A phenylalanine in the last helix of the target lay amid a patch of aliphatic and aromatic side chains, bordered by asparagines and charged residues. This patch formed the binding site on a predicted nucleic acid-binding protein from Algoriphagus that contains a PIN domain. All structures and binding effects described here were computed, and none was measured.

The target sequence, possibly a single domain of the protein, was: MVKIFLDTNVILDLLGKREPFYEDAKLFLNLHSNGLARLQIAESSLGNLYYLAFNVYKLEYSEFTLSEFITVCDILSAGKEVIYKSLNSNFKDKEDALQYYTALVNRCDFLITRDKKDFKYADEIPVISPKEFFAN

The starting design, an 89-residue minibinder, was: MTAREKAEAFFDELAGSLDFKSEEEYRRYQNLMSSFIDLAFALYRNRKKLGKKRYRKRIRELIELAQEQGLGIAPGNLGEVEPAIEALQ

The two are predicted to dock like this:
């Protein structure tokens, strides 16, 4: 089954219904509900996701919405080897590196992000936007 | 016709005489068809980065999953769907 890794910003687009990005991001939920794909998030990103959802954006009904979203996702662990690889990488943002290498070790087929430039050293799997993923 | 419209026509023809008992059942089928096309097209567009072996495995798995969900792909037609998706791109 296709494994689709969502970066933290795409998850926030979903949880906060942030337009215009929400319109494409929500289509990943259709892929899951139709039994066609698995949605993937990094466990290492949950702390940042909690901080942003509850303290920065203060999203309405955040506990309920986050709980529902986690129910439809696989939560991926990194481990020491992935952490060391991310720290030794050429990524400017080491949290982005940690997401990328977590996706790789867990054999994700896609990494979804609105900001591909942050992933310019990521060349082992497709790194594309929600808009590019759903392009006709 | 757009690539998406061609894909929709292909699945309408392939589905043959599927008999929908309600408007809701038809809408669920259309949602499934739309999701299948979205994912199939994403796999095809990114096939070079995925690599040939992974792409083939995923597209065949997707076709099987879509059939299990009721897209109307007969088992004997599975081999025709992959080339048709590639031809529509």
């Amino acid at each position: 089954m296709v494994k689709i890794f969502l970066d933290t910003n795409v998850i926030l687009d979903l949880l906060g219904k942030r337009e215009p990005f929400y319109e494409d991001a929500k289509l990943f939920l259709n892929l899951h509900s139709n039994g066609l794909a698995r949605l993937q998030i990094a466990e290492s990103s949950l702390g940042n996701l909690y901080y942003l959802a509850f303290n920065v954006y203060k999203l309405e009904y955040s506990e309920f919405t986050l709980s529902e979203f986690i129910t439809v996702c696989d939560i991926l662990s990194a481990g020491k080897e992935v952490i060391y690889k991310s720290l030794n990488s050429n990524f400017k943002d080491k949290e982005d590196a940690l997401q990328y290498y977590t996706a790789l070790v867990n054999r994700c087929d896609f990494l979804i992000t609105r900001d591909k430039k942050d992933f310019k050293y990521a060349d082992e799997i497709p790194v594309i936007s929600p808009k590019e993923f759903f392009a006709n | 016709m757009t690539a998406r419209e061609k894909a929709e026509a292909f699945f309408d023809e392939l589905a043959g005489s599927l008999d929908f008992k309600s408007e809701e059942e038809y809408r669920r089928y259309q949602n499934l068809m739309s999701s299948f096309i979205d994912l199939a097209f994403a796999l095809y567009r990114n096939r070079k980065k995925l690599g040939k072996k992974r792409y083939r495995k995923r597209i065949r798995e997707l076709i099987e999953l879509a059939q299990e969900q009721g897209l109307g792909i007969a088992p004997g037609n599975l081999g025709e769907v992959e080339p048709a998706i590639e031809a529509l791109q």

The binder met the target mainly through its second and third helices. From helix 2, Leu32, Leu39, Ala42 and Leu43 covered a surface that included target Val2, Leu36, Phe110 and the last helix's Phe133. From helix 3, Arg54 and Arg58 formed salt bridges with target Asp109. Each trial made one substitution in the baseline, meaning the best design up to that point, and was judged against it.

## Trial 1: position 86

Changing binder glutamate 86 to arginine was predicted to be harmless. Neither side chain made a persistent contact with the target from this position in helix 4, so the charge reversal probably lay too far from the interface to matter. The starting design remained the baseline.

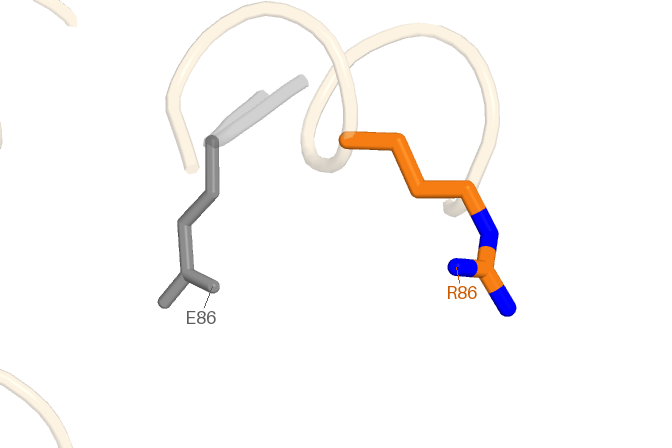
Binder glutamate 86 (gray) to arginine (orange), with no target residue, otherwise shown in blue, near enough to be drawn. These views use one predicted model apiece and draw its polar contacts as dashes; the description keeps to bonds found in a majority of the models.

## Trial 2: position 66

The substitution of alanine 66 to leucine, in binder helix 3, was predicted to be neutral and was not kept. Alanine had only grazed target Leu36, and the larger leucine found no steady partner. Nearby, binder Gln69 exchanged its packing against target Asn34 for a hydrogen bond to that residue's backbone.

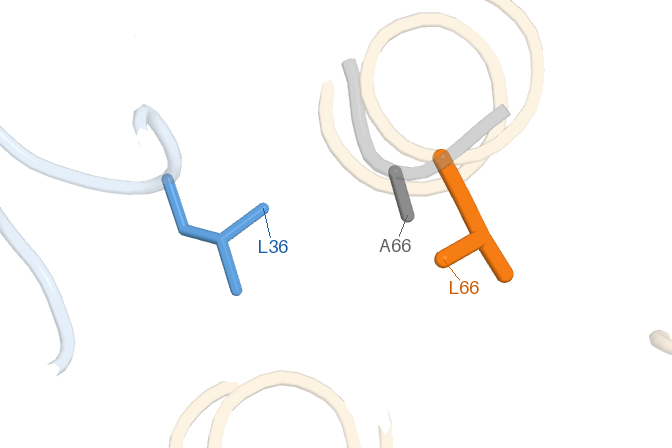
Binder alanine 66 to leucine, beside target Leu36.

## Trial 3: position 69

Glutamine 69 to arginine, also in binder helix 3, left predicted binding about the same. Glutamine had rested against target Asn34, whereas arginine hydrogen-bonded to the backbone of Asn34 and Gly35 and lay against Gly35. Arginine suits exposed carbonyls at the end of a helix, but competition from water may have cancelled any gain. The baseline kept glutamine.

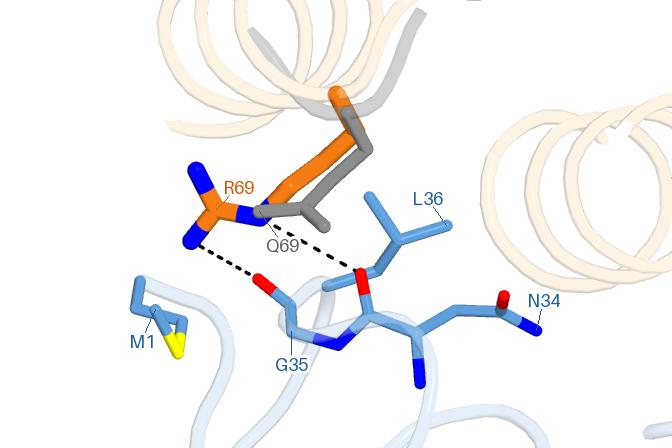
Binder glutamine 69 to arginine, with target Met1, Asn34, Gly35 and Leu36.

## Trial 4: position 45

In binder helix 2, arginine 45 to glutamate was predicted to be harmless and was not carried forward. Arginine had leaned on target Ala135 and hydrogen-bonded to its backbone, while glutamate held no lasting contact. Elsewhere, binder Leu39 reached target Leu31 and binder Arg58 reached target Met1. Either the bond to the target's tail was worth little or the new packing offset its loss.

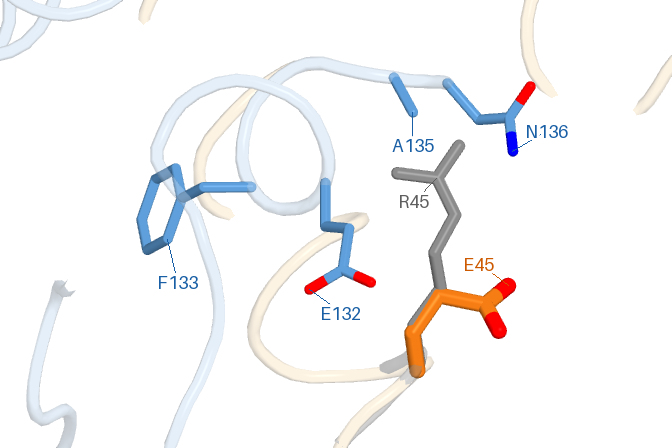
Binder arginine 45 to glutamate, near target Glu132, Phe133, Ala135 and Asn136.

## Trial 5: position 45

Changing binder arginine 45 to tyrosine made no appreciable difference to predicted binding, and arginine stayed. The ring settled against target Asn136 in place of the contacts with Ala135. Since basic, acidic and aromatic residues fared alike, this position appeared to demand no particular chemistry.

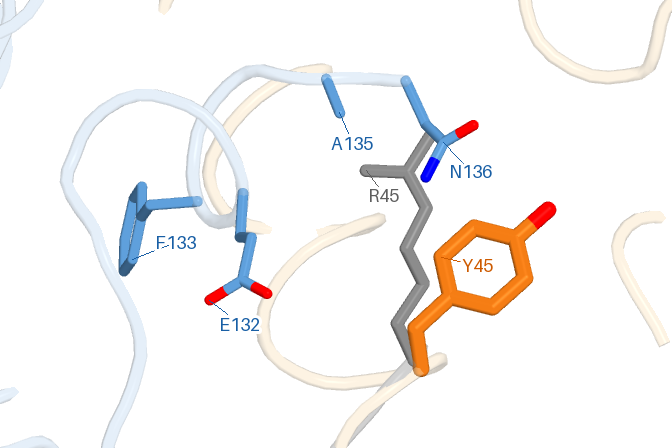
Binder arginine 45 to tyrosine, near target Glu132, Phe133, Ala135 and Asn136.

## Trial 6: position 49

Lysine 49 to glutamate, farther along binder helix 2, was predicted to be harmless. Lysine had lain across target Ile125 and Pro126, and the shorter glutamate retained only Pro126. Neither formed a salt bridge, which suggested that the position used the carbon portion of its side chain more than the charge. The baseline was unchanged.

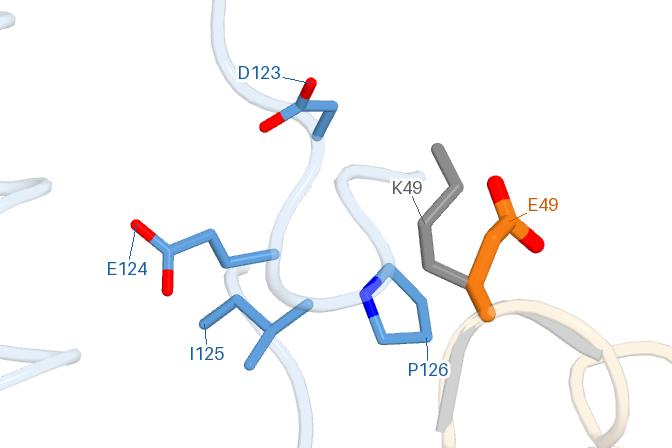
Binder lysine 49 to glutamate, with target Asp123, Glu124, Ile125 and Pro126.

## Trial 7: position 50

The prediction for leucine 50 to isoleucine in binder helix 2 was neutral, so leucine was retained. Both isomers touched target Pro126, but isoleucine traded Asp109 for Phe110, and binder Arg54 gained a hydrogen bond to the backbone of target Arg107. The two similarly sized hydrophobic residues seemed interchangeable here.

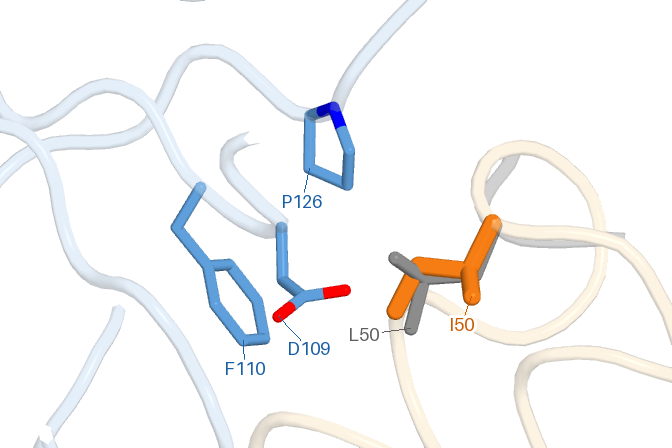
Binder leucine 50 to isoleucine, with target Asp109, Phe110 and Pro126.

## Trial 8: position 65

Leucine 65 to proline, in binder helix 3, was predicted to be harmless but was not adopted. Packing against target Met1 gave way to glancing contact with Gly35 and Leu36, and binder Leu32 lost its contact with target Leu36. Proline also tends to disrupt helices, and the contacts did not explain why it was tolerated.

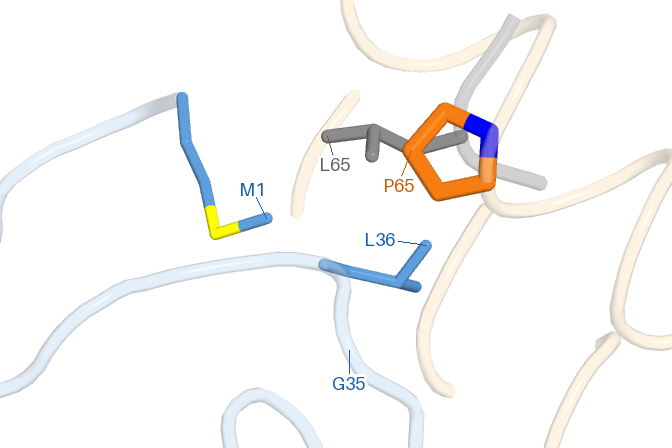
Binder leucine 65 to proline, with target Met1, Gly35 and Leu36.

## Trial 9: position 77

Changing asparagine 77 to glutamate in a binder loop had no evident effect on predicted binding. Neither residue engaged the target steadily, and the added charge presumably faced solvent. The starting design was still the baseline.

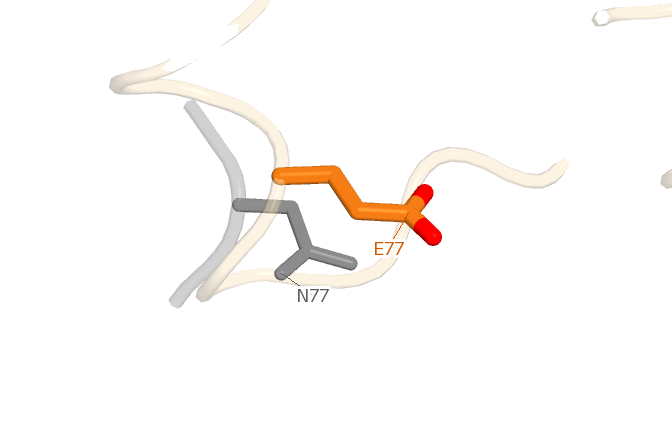
Binder asparagine 77 to glutamate, with no target residue close enough to show.

## Trial 10: position 70

Glycine 70 to alanine, in binder helix 3, was predicted to be helpful, and this design became the baseline. Neither residue had a stable contact with the target, so direct interactions did not account for the gain. Alanine favors a helical backbone much more than glycine does, and it may have steadied a helix that carried several interface residues.

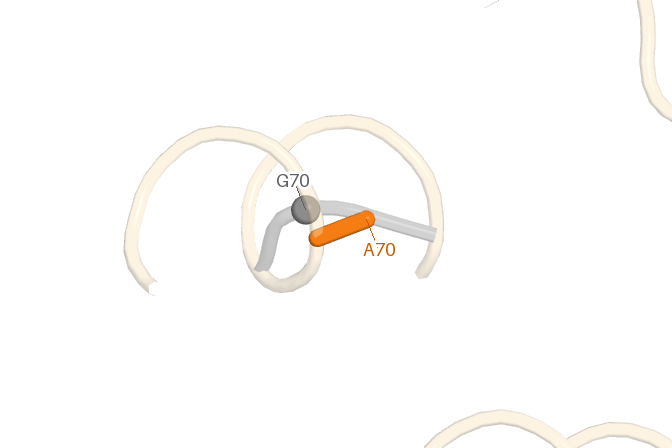
Binder glycine 70 to alanine, with no target residue within drawing range.

## Trial 11: position 62

With Ala70 now in place, leucine 62 to alanine in binder helix 3 was predicted to be harmless. Leucine had packed against target Leu36, which alanine scarcely reached, and binder Leu39 lost contact with target Phe133. Neither interaction appeared essential, perhaps because the surrounding hydrophobic packing sufficed. The substitution was not kept.

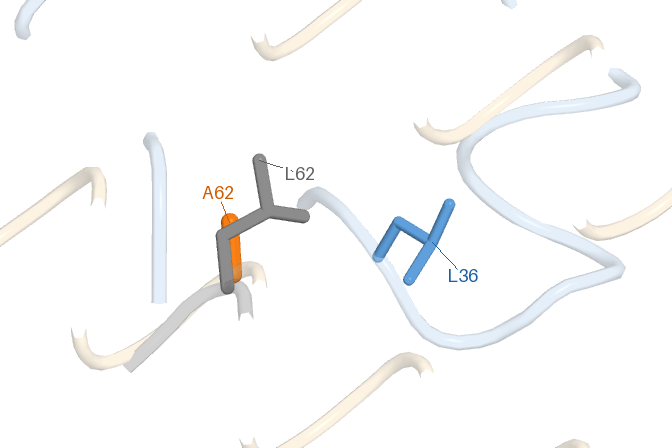
Binder leucine 62 to alanine, beside target Leu36.

## Trial 12: position 42

Alanine 42 to threonine, in binder helix 2, was predicted to be neutral and left the baseline unchanged. Threonine preserved alanine's packing against target Phe110 and Phe133 and added a hydrogen bond to the Phe133 backbone. Binder Leu39 also gained target Leu31 and Ala37, and binder Leu50 gained target Phe110. The cost of placing a hydroxyl among aromatic rings may have balanced these additions.

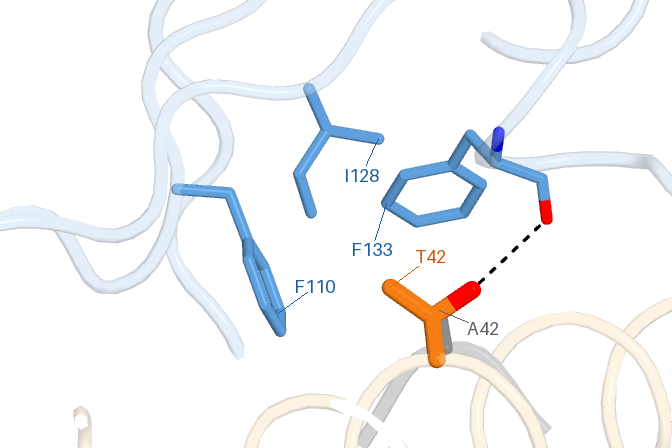
Binder alanine 42 to threonine, with target Phe110, Ile128 and Phe133.

## Trial 13: position 41

The substitution of phenylalanine 41 to leucine in binder helix 2 was predicted to be helpful, and it joined Ala70 in the baseline. The ring had rested on target Asn136, whereas leucine only brushed Ala135 and Asn136. Binder Arg45 gave up hydrogen bonds to the backbone of target Glu132 and Phe133 and bonded to that of Asn136, while binder Leu39 gained target Leu31 and Ala37.

Removing the ring may have let helix 2 and the target's tail settle together more comfortably. The new Leu39 contacts were unlikely to be the whole explanation, since they had also appeared in trial 12 without benefit.

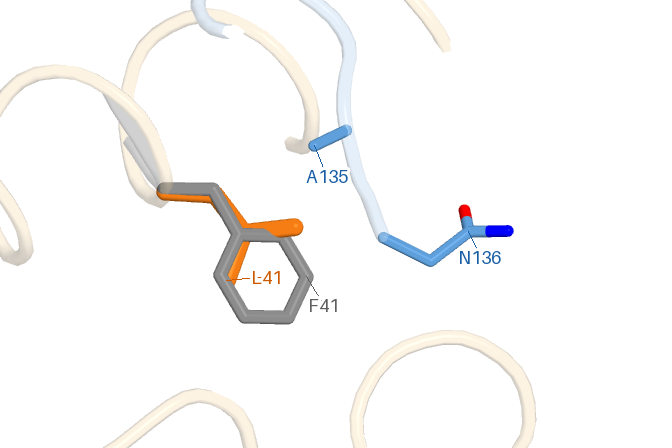
Binder phenylalanine 41 to leucine, near target Ala135 and Asn136.

## Trial 14: position 61

Glutamate 61 to lysine, in binder helix 3, was predicted to be harmless and was not retained. A hydrogen bond to the backbone of target Met1 was reduced to a faint touch. Binder Leu65 gained target Leu36, and binder Leu39 lost target Ala37. Chain ends are often mobile, which may be why the bond to Met1 counted for little.

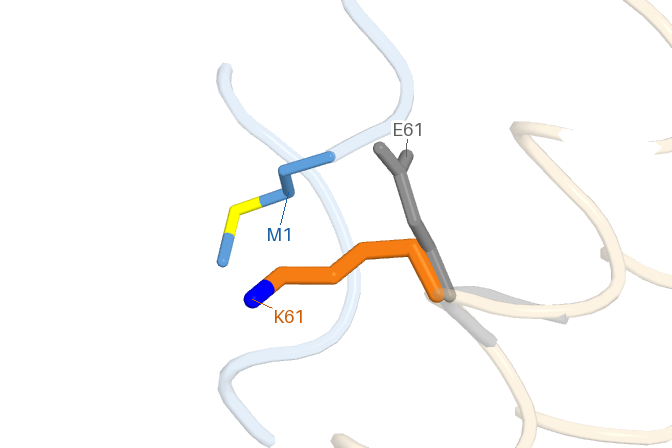
Binder glutamate 61 to lysine, beside target Met1.

## Trial 15: position 36

The substitution of phenylalanine 36 to leucine in binder helix 2 was predicted to be harmful, and the baseline stood. Both side chains only skimmed target Leu36, but after the change binder Leu39 no longer reached target Leu31 or Ala37. The effect was therefore probably indirect, with the phenylalanine ring supporting the binder's own fold or the seating of helix 2.

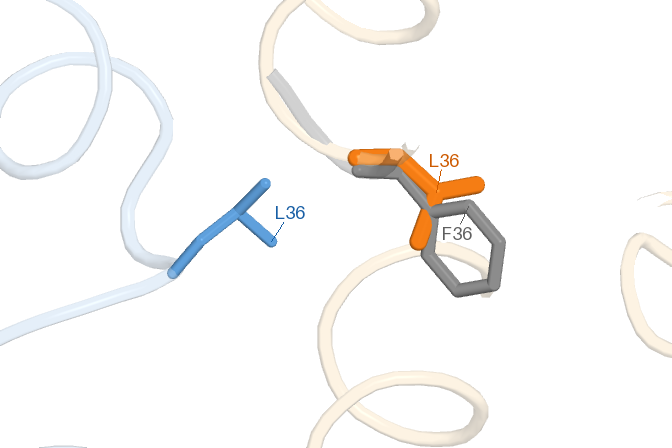
Binder phenylalanine 36 to leucine, beside the target's Leu36.

## Trial 16: position 32

Changing leucine 32 to tyrosine in binder helix 2 was predicted to be harmful, so leucine stayed. Tyrosine lay against target Asn34 and Leu36, as leucine had. However, binder Ser35 lost its packing against target Asn34, and binder Leu39 lost target Leu31 and Ala37. The larger, more rigid side chain may have propped the following helical turns away from the target.

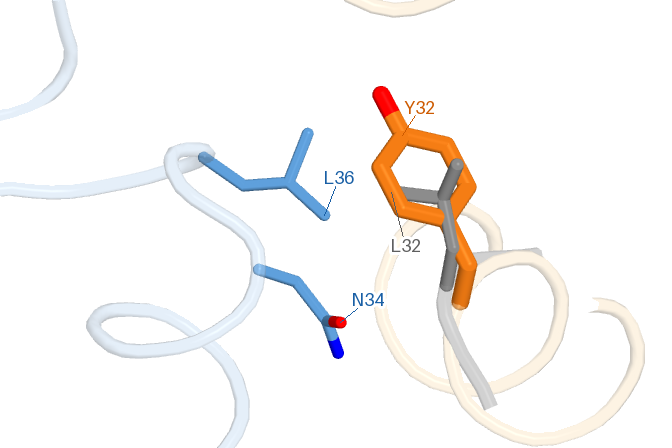
Binder leucine 32 to tyrosine, with target Asn34 and Leu36.

## Trial 17: position 43

Leucine 43 to alanine, in binder helix 2, was predicted to be harmless and was not adopted. Leucine had covered target Val2 and Phe110, while alanine made only marginal contact with Phe110. Losing such packing would ordinarily carry a cost, and the contacts offered no reason for its absence.

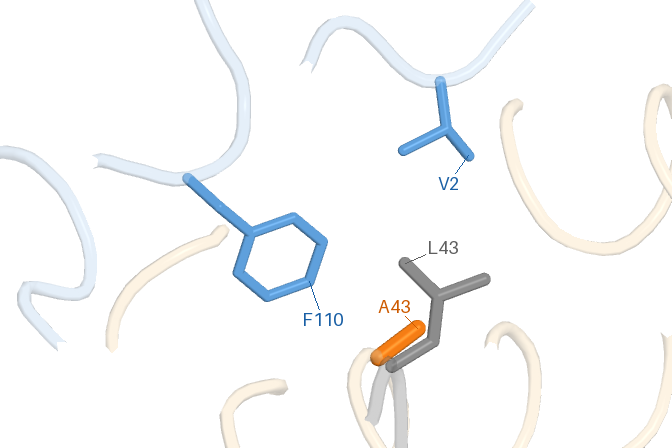
Binder leucine 43 to alanine, with target Val2 and Phe110.

## The resulting design and the target's preferences

The best design carried glycine 70 to alanine and phenylalanine 41 to leucine. It was predicted to bind better than the starting design, and its interface was modelled with confidence.

Its sequence was: MTAREKAEAFFDELAGSLDFKSEEEYRRYQNLMSSFIDLALALYRNRKKLGKKRYRKRIRELIELAQEQALGIAPGNLGEVEPAIEALQ

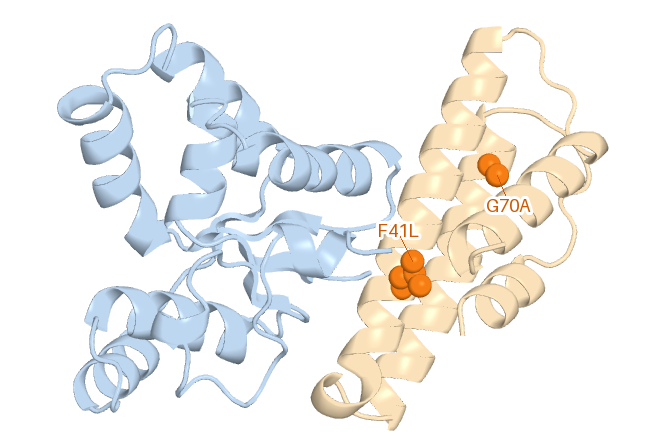
The final complex, with the target in pale blue, the binder in pale orange and the substituted binder side chains Leu41 and Ala70 as orange spheres.

The predictions favored a helix laid across the target's hydrophobic patch, centered on an aliphatic side chain. Binder Leu39 filled that role against target Val2, Leu31, Leu36, Ala37 and Phe133, flanked by binder Leu32, Ala42 and Leu43. At the borders, the small polar binder residues Asn31 and Ser35 hydrogen-bonded to target Asn34, and binder Arg54 and Arg58 paired with target Asp109. Neither Leu39 nor these polar residues were substituted, so their importance was inferred from the structure alone.

Among the binder positions tested, the predictions favored leucine over an aromatic ring at 32 and 41, phenylalanine over leucine at 36, and alanine over glycine at 70. Position 42 accepted threonine, and 43 and 62 each accepted alanine in separate trials. Charge reversals at 45, 49, 61 and 86 brought no predicted gain, nor did added hydrogen bonds to the target backbone from 42 or 69. Overall, the predictions favored supporting the binder's interface helices and avoiding bulk that might hold helix 2 away from the patch.